Side-chain swaps in a nanobody designed against a DUF2007 domain-containing protein

Target, a DUF2007 domain-containing protein from Bacteroidota (possibly a single domain of it): MENENWVKVFSSNQEYLVEITKSILQDEDIDAVIINKKDSAYLFGECELYVEKENALVALNLISKIESE

Starting nanobody (VHH): QVQLVESGGGSVQAGGSLRLSCAASGSDIRKYNFGWFRQAPGKEREGVAALIAASGSTYYANSVKGRFTVSLDNAKNTVYLQMNSLKPEDTALYYCAARRFGLKITINPEKYSYWGQGTQVTVSA

The two are predicted to dock like this:
């Protein structure tokens, strides 16, 4: 993502996980955008989740709970 | 938040089967991990089975492994516990419980935040 206002906070090759993580962030009023970089022809990349920079620390805290609990 | 109502309990003879239902409402169930717990009189509540709704991953206590199956019907927002080959020692009050979505599956009741009222299962010899 080249937009300086948006930062990657999560990625996974499991698309469902990124979708649910986005939904959890949105429940906390954090706008989030999914960029699916999984190229089906080459099977490279991951599904990525971006938030605005101002929300990154709160988003990372929520994501850390999903990963550790 | 999520609200849970169990049903399907009853009395059955040893070797029989029952299916418990846990109707979830108030939220998207994929945002939760679910567990089934049971408590016999005079005993502490113990974990029976767990399910991560988003992935379908399951875990079972050794005492029920091979006999019980947890499953999910997304269309009905309902988690099931299929109990086969029931034994008298399975007699207990059975609870459905939920916790917020996380990658770690657990049957530790202390990790669960939302609880149903319970449904009684009685297995006679």
């Amino acid at each position: 993502m080249e937009n300086e206002n948006w930062v990657k906070v999560f990625s996974s090759n499991q698309e469902y996980l990124v979708e649910i993580t986005k939904s959890i962030l949105q429940d906390e009023d954090i706008d989030a955008v999914i960029i699916n970089k999984k190229d089906s022809a080459y099977l490279f990349g991951e599904c990525e989740l971006y938030v605005e920079k101002e929300n990154a620390l709160v988003a990372l805290n929520l994501i850390s709970k999903i990963e550790s609990e | 938040q999520v609200q849970l109502v169990e049903s399907g309990g009853g009395s059955v003879q040893a070797g029989g089967s029952l299916r418990l239902s846990c109707a979830a409402s108030g939220s998207d169930i994929r945002k939760y991990n679910f567990g089934w717990f049971r408590q016999a009189p005079g005993k502490e509540r113990e974990g029976v089975a767990a399910l991560i709704a988003a992935s379908g991953s399951t875990y079972y206590a050794n005492s029920v492994k091979g006999r019980f199956t947890v499953s999910l019907d997304n269309a009905k927002n309902t988690v099931y516990l299929q109990m086969n080959s029931l034994k008298p020692e399975d007699t207990a009050l059975y609870y459905c419980a939920a916790r917020r979505f996380g990658l770690k599956i657990t049957i530790n009741p202390e990790k669960y935040s939302y609880w149903g009222q319970g449904t009684q299962v009685t297995v006679s010899a």

The site was largely helical. Target residues Tyr16, Leu17, Ile20, Ile24 and Ile66 formed a hydrophobic patch, bordered by Ser23, Asp27 and the acidic end of the chain, Glu67 to Glu69. In the starting nanobody, Lys31 of CDR1 met target Ser23 and Asp27, while Ala54 and Ser55 of CDR2 lay against target Tyr16. CDR3 placed Phe101 and Leu103 on the patch, and Arg99, Arg100 and Lys104 near the target's last residues. Numbering ran sequentially along each chain, without an antibody scheme.

All structures and outcomes were computed rather than measured, with each effect judged by comparing how the predicted interfaces scored. Each step made one or more swaps in the reference, meaning the best nanobody design up to that point.

Step 1. Ser55 to Trp replaced a small CDR2 residue that rested on target Tyr16. The variant scored below the reference and was set aside. It could not be placed on the target with confidence, so no contacts explained the loss, although the indole may have been too large for this edge of the site.

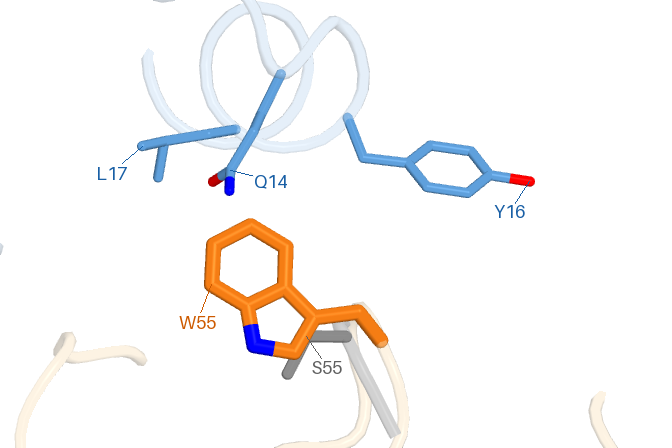
Ser55 to Trp, with the old side chain in gray, the new one in orange, and target Gln14, Tyr16 and Leu17 in blue. In every panel, a dashed line is a polar contact in that particular model; a bond that most other predictions lack is treated as absent in the text.

Step 2. Arg99 to Thr changed a CDR3 residue that lay against target Glu69 and formed a salt bridge with it. This swap scored below the reference and was not kept. Thr99 had no consistent contact with the target, suggesting that a short, neutral side chain was a poor substitute for a positive one near the acidic chain end.

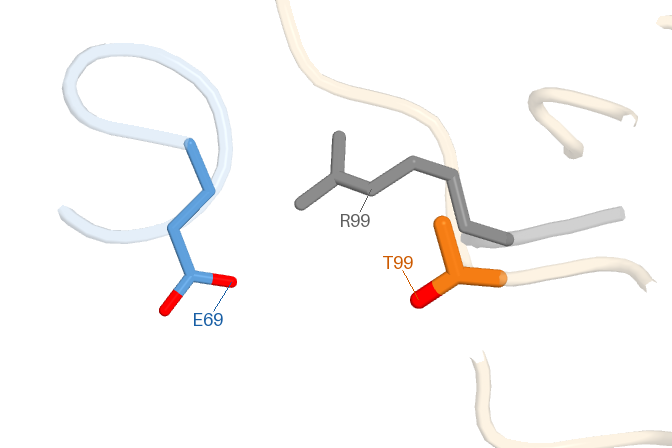
Arg99 to Thr, shown with target Glu69.

Step 3. Arg30 to Ser, Ser55 to Leu and Phe101 to Leu were made together. Arg30 had only grazed target Ile20, Ser55 had rested on Tyr16, and Phe101 had covered Leu17, Ile20, Ile24 and Ile66. The combination scored above the reference and replaced it. Ser30 now sat against target Tyr16 and Ile20, Leu55 reached Leu17, and Leu101 retained Ile24 and Ile66, while nanobody Ala54 drew back from Tyr16. The loops may have settled more comfortably on the hydrophobic patch, but this step alone could not assign the gain to any one swap.

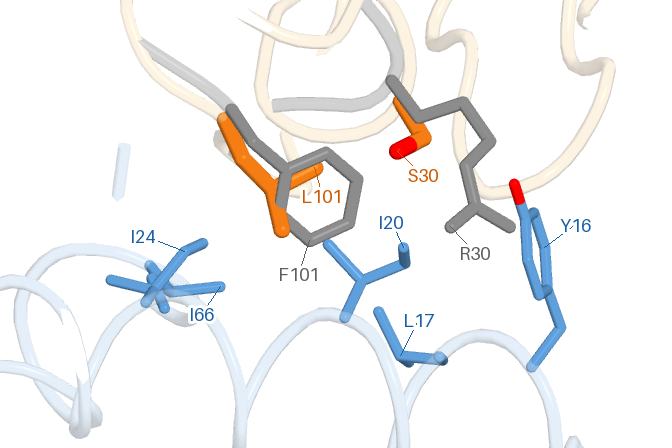
Phe101 to Leu and Arg30 to Ser, with target Tyr16, Leu17, Ile20, Ile24 and Ile66.

Step 4. Arg99 to Lys, Leu101 to Gly and Leu103 to Glu all altered CDR3. Arg99 had paired with target Glu69, and Leu101 had touched Ile24 and Ile66. Leu103 had contacted target Leu17, Ile66 and Glu67, with main-chain hydrogen bonds to Ile66 and Glu69. The result scored far below the reference and was dropped. No reliable binding mode emerged. Removing the leucines and bringing a carboxylate to a hydrophobic surface with acidic neighbors was a plausible cause, though the swaps were not separated.

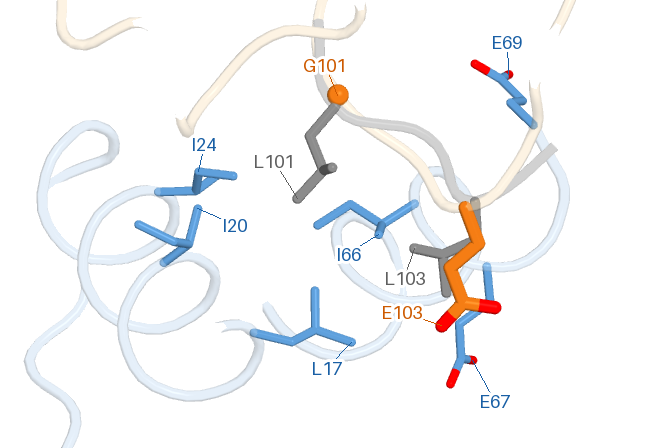
Leu103 to Glu and Leu101 to Gly, overlaid on the reference pose, with target Leu17, Ile20, Ile24, Ile66, Glu67 and Glu69.

Step 5. Leu101 to Phe restored the starting residue where leucine touched target Ile24 and Ile66. It scored far below the reference, so Leu101 stayed. The ring again spanned target Leu17, Ile20, Ile24 and Ile66, but other nanobody residues gave way: Ser30 lost Ile20, Leu103 lost Leu17, and Leu55 moved from Leu17 to Tyr16. Phenylalanine apparently gained its broader contact at their expense. This reversal isolated a preference for leucine at position 101, at least alongside Ser30 and Leu55.

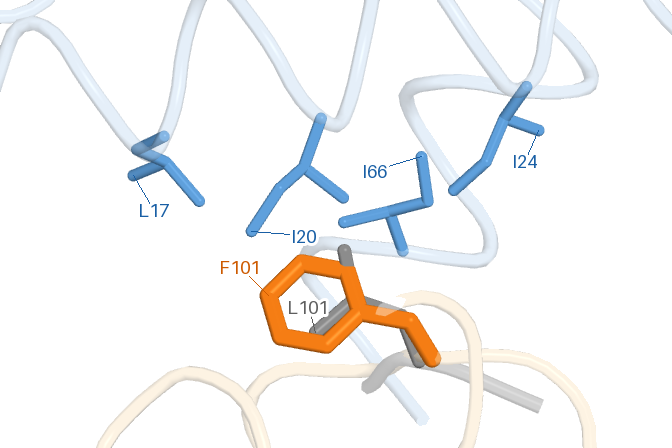
Leu101 to Phe among target Leu17, Ile20, Ile24 and Ile66.

Step 6. Leu55 to Phe put an aromatic ring where leucine lay on target Leu17. Scoring far below the reference, the variant was discarded. Its position on the target was uncertain. Together with the earlier tryptophan, this suggested that hydrophobicity was not enough at position 55 and that a broad, rigid ring fitted poorly.

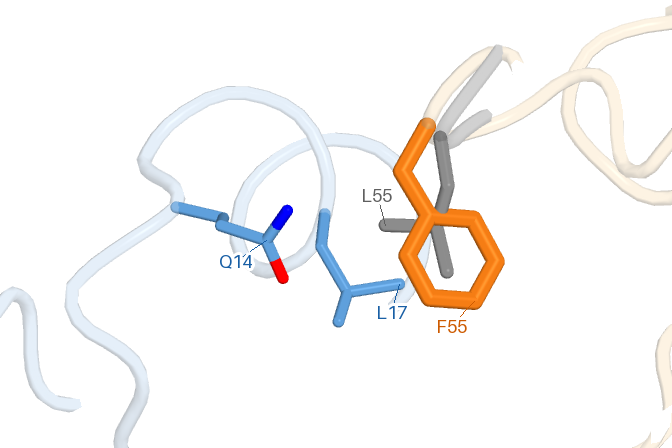
Leu55 to Phe, overlaid on the reference pose, with target Gln14 and Leu17.

Step 7. Leu55 to Arg exchanged the same partner of target Leu17 for a long, charged side chain. The design scored far below the reference and was not retained. The prediction gave no dependable arrangement of the complex. A guanidinium group is costly to bury, and this part of the target probably offered no acidic partner to compensate.

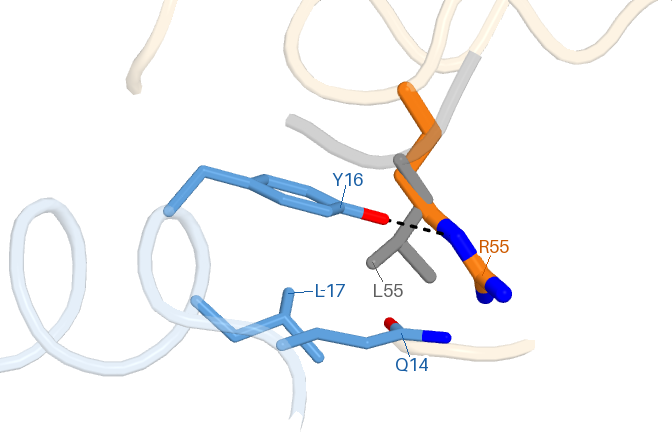
Leu55 to Arg beside target Gln14, Tyr16 and Leu17.

Step 8. Gly102 to Tyr added a side chain between the CDR3 leucines, where glycine only brushed target Ile66 and Glu69. This variant scored far below the reference, and glycine remained. No trustworthy complex was predicted. Despite its light contact, glycine may have allowed a backbone turn or a close approach that a side chain would hinder.

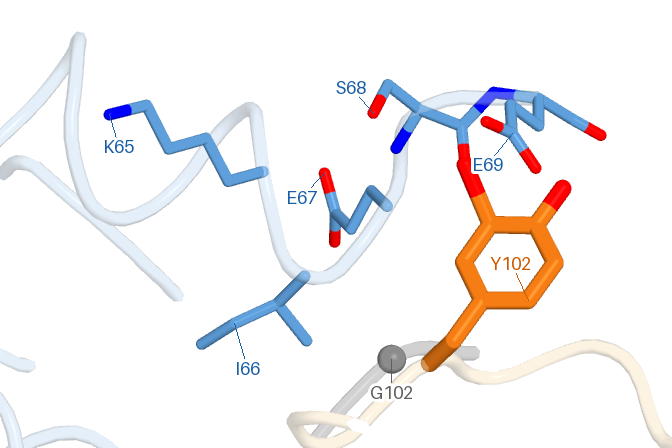
Gly102 to Tyr, with target Lys65, Ile66, Glu67, Ser68 and Glu69.

Step 9. Arg99 to Lys, now made alone, changed the residue that leaned on target Glu69 and formed a salt bridge with it. The variant scored above the reference and was carried forward. Lys99 only skimmed Glu69, and nanobody Lys104 lost its hydrogen bond to the backbone of target Ser68, so the contacts did not explain the gain. Unlike threonine, lysine preserved a positive charge near the acidic chain end, which may have mattered more than a fixed salt bridge. The result also pointed to the leucine replacements as the likelier trouble in step 4.

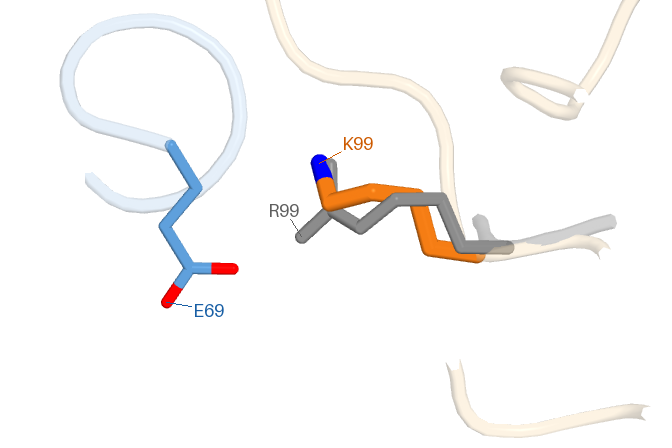
Arg99 to Lys, shown with target Glu69.

Step 10. Ser30 to Asn, Gly102 to Leu and Leu103 to Asp were combined. In the reference, Ser30 touched target Ile20, and Gly102 lay lightly against Ile66 and Glu69. Leu103 contacted target Leu17, Ile66 and Glu67 while its backbone bonded to Ile66 and Glu69. The set scored far below the reference and was abandoned. The nanobody had no well-defined placement. The loss resembled those of steps 4 and 8, consistent with a cost for an acid at 103 or bulk at 102, but the share of each swap was unknown.

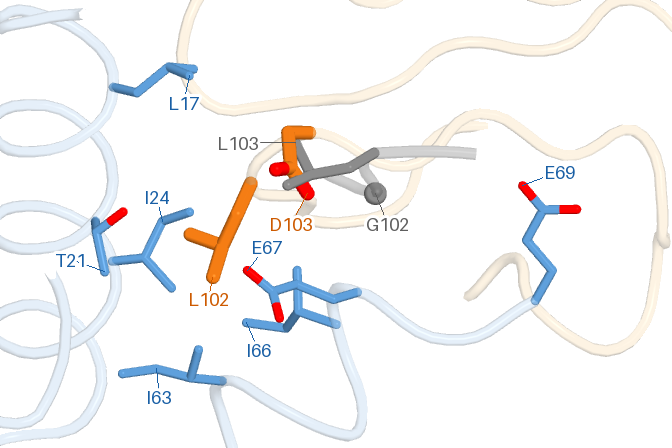
Leu103 to Asp and Gly102 to Leu, with target residues including Leu17, Ile24, Ile66, Glu67 and Glu69.

Step 11. Leu55 to Gln introduced a polar residue of similar size at the contact with target Leu17. It scored far below the reference, leaving Leu55 in place. Gln55 made only glancing contact with target Gln14 and Tyr16 and no longer rested on Leu17. Because size changed little, the loss suggested that leucine's nonpolar surface was important here.

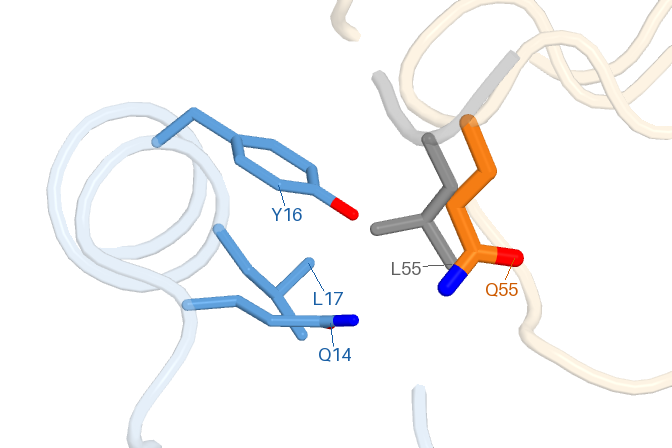
Leu55 to Gln near target Gln14, Tyr16 and Leu17.

Step 12. Ala54 to Leu enlarged a CDR2 residue that scarcely reached target Tyr16 and Ile20. The swap scored far below the reference and was not adopted. Leu54 did settle against Tyr16 and Ile20, but nanobody Ser30 lost its own contact with Ile20. The longer side chain may have crowded CDR1 off a surface that the loops shared.

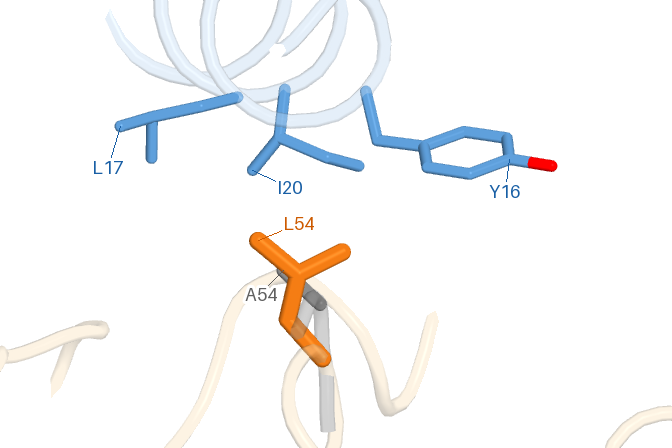
Ala54 to Leu, with target Tyr16, Leu17 and Ile20.

Step 13. Leu103 to Met placed an unbranched side chain where leucine touched target Leu17, Ile66 and Glu67 and made backbone hydrogen bonds to Ile66 and Glu69. The methionine variant scored below the reference and was set aside. It kept the hydrogen bonds and the contacts with Ile66 and Glu67, but lost Leu17. Leucine's branched tip seemed better shaped to bridge these separate stretches of the target.

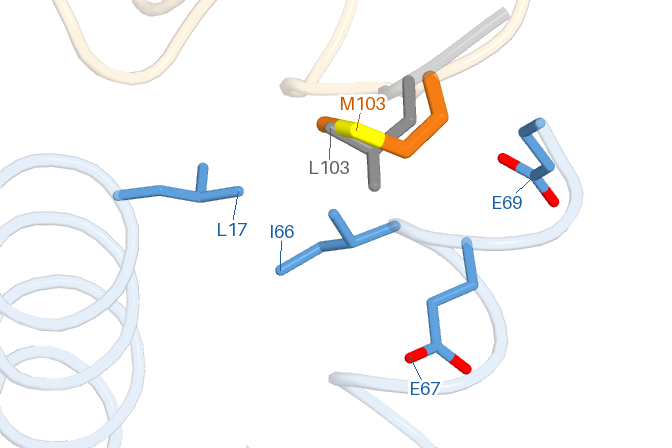
Leu103 to Met, with target Leu17, Ile66, Glu67 and Glu69.

Step 14. Ala54 to Val enlarged the alanine that lay just within reach of target Tyr16 and Ile20. This design scored above the reference and took its place. Val54 nestled against target Tyr16, Leu17 and Ile20. Nanobody Ser30 kept Ile20 and gained both packing and a hydrogen bond with Tyr16, while Leu55 added contact with target Gln14. Valine, shorter than leucine, probably filled the available space without displacing its neighbors.

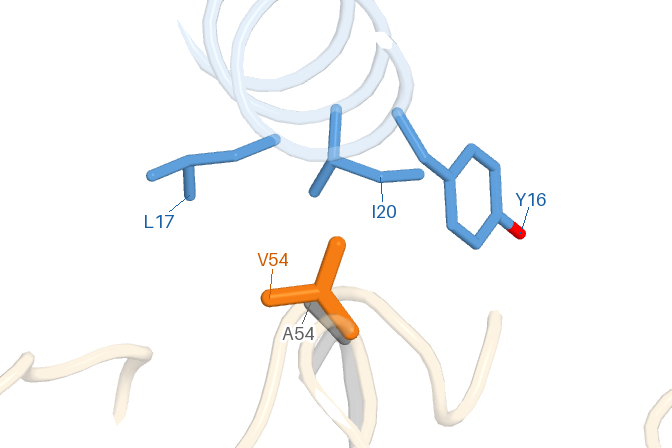
Ala54 to Val, with target Tyr16, Leu17 and Ile20.

Step 15. Lys31 to Gln, Leu55 to Val and Leu101 to His changed one residue in each CDR. Lys31 had formed a hydrogen bond with target Ser23 and a salt bridge with Asp27 while lying along Ile24. Leu55 had touched target Gln14 and Leu17, and Leu101 had touched Ile24 and Ile66. Together the swaps scored far below the reference, and none was kept. The complex could not be modelled with confidence. Loss of charge at 31, shorter reach at 55 and a polar ring at 101 could each have contributed.

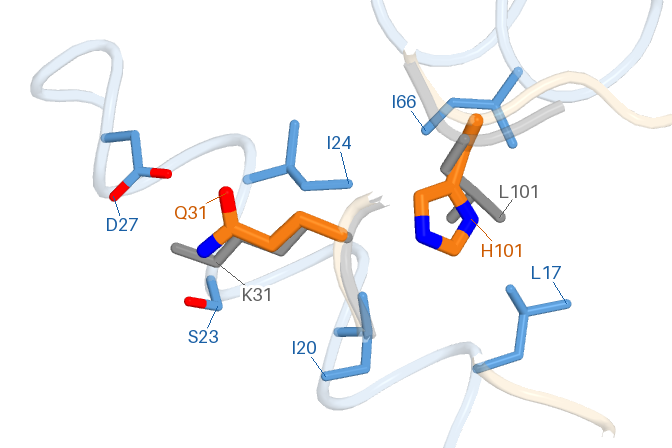
Leu101 to His and Lys31 to Gln, overlaid on the reference pose, with target Leu17, Ile20, Ser23, Ile24, Asp27 and Ile66.

Step 16. Asn108 to Lys added a positive charge at a CDR3 position with no persistent target contact. The variant scored about level with the reference, which was retained. Lys108 likewise found no lasting partner, and presumably lay too far from the target's acidic residues to matter.

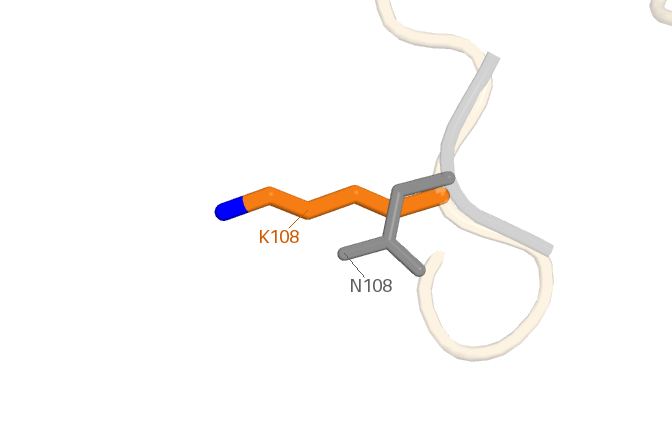
Asn108 to Lys, with no target residue near enough to be drawn.

Step 17. Lys104 to His replaced a residue that lay along target Ser68 and Glu69 and shared a main-chain hydrogen bond with Glu69. The change scored far below the reference and was rejected. With no credible placement, the cause remained uncertain. Histidine is shorter, stiffer and mostly neutral, so it may have suited the acidic chain end less well than lysine.

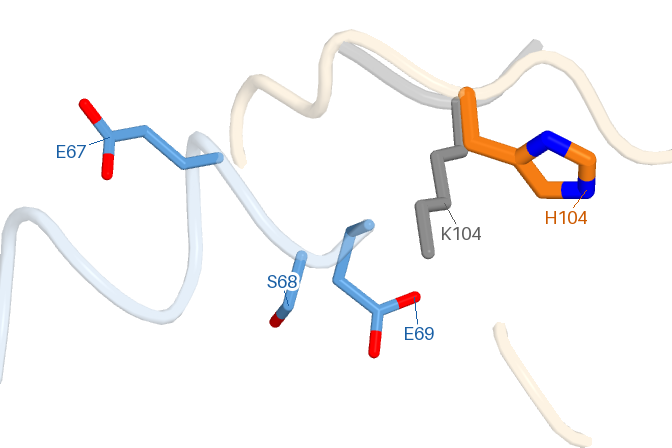
Lys104 to His beside target Glu67, Ser68 and Glu69.

Step 18. Ser30 to Arg, Leu101 to Pro and Gly102 to Ala were introduced together. Ser30 had touched target Tyr16 and Ile20 and hydrogen-bonded to Tyr16, Leu101 had rested on Ile24 and Ile66, and Gly102 had grazed Ile66 and Glu69. The variant scored far below the reference and was dropped. No convincing docked structure resulted. Proline and alanine may have restricted the CDR3 backbone, and arginine may have disrupted the close fit at target Tyr16, but these effects could not be separated.

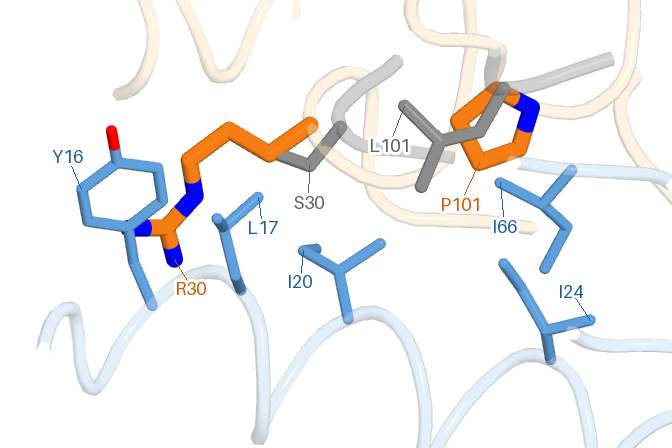
Leu101 to Pro and Ser30 to Arg, with target Tyr16, Leu17, Ile20, Ile24 and Ile66.

The best design overall came from step 14 and carried Arg30 to Ser, Ala54 to Val, Ser55 to Leu, Arg99 to Lys and Phe101 to Leu. It scored far above the starting nanobody. Its interface was predicted with moderate confidence, and whether it actually binds remained unknown.

Final nanobody: QVQLVESGGGSVQAGGSLRLSCAASGSDISKYNFGWFRQAPGKEREGVAALIAVLGSTYYANSVKGRFTVSLDNAKNTVYLQMNSLKPEDTALYYCAAKRLGLKITINPEKYSYWGQGTQVTVSA

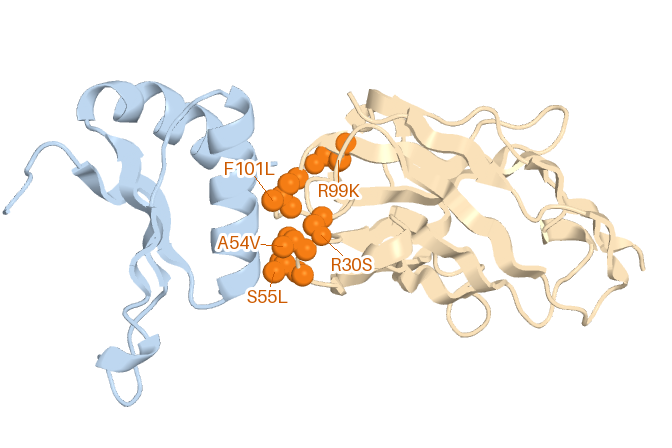
The whole final complex, with the target in pale blue, the nanobody in pale orange, and side chains that differ from the start as orange spheres.

For this target, the predictions favored branched aliphatic side chains sized to share the hydrophobic patch. Nanobody Val54 covered target Tyr16, Leu17 and Ile20, and Leu55 met Gln14 and Leu17. In CDR3, Leu101 lay on target Ile24 and Ile66, and Leu103 linked Leu17 with Ile66 and Glu67. Around this core, the favored design had a small hydrogen-bonding residue, Ser30, at target Tyr16, and a long positive one, Lys31, at Ser23 and Asp27, although neither position was varied alone. The target's chain end was held by the backbone of nanobody Leu103 and Lys104, with glycine preferred at 102 and lysine at 99 and 104.

The predictions disfavored aromatic residues, arginine or glutamine at 55, methionine at 103, bulk at 102, and loss of positive charge at 99 or 104. Acids at 103 and glycine, histidine or proline at 101 also appeared in poorly scoring designs, though only alongside other swaps. Leucine at 54 and phenylalanine at 101 showed a further thing to avoid: a larger side chain that gained contact for itself while its neighbors lost theirs.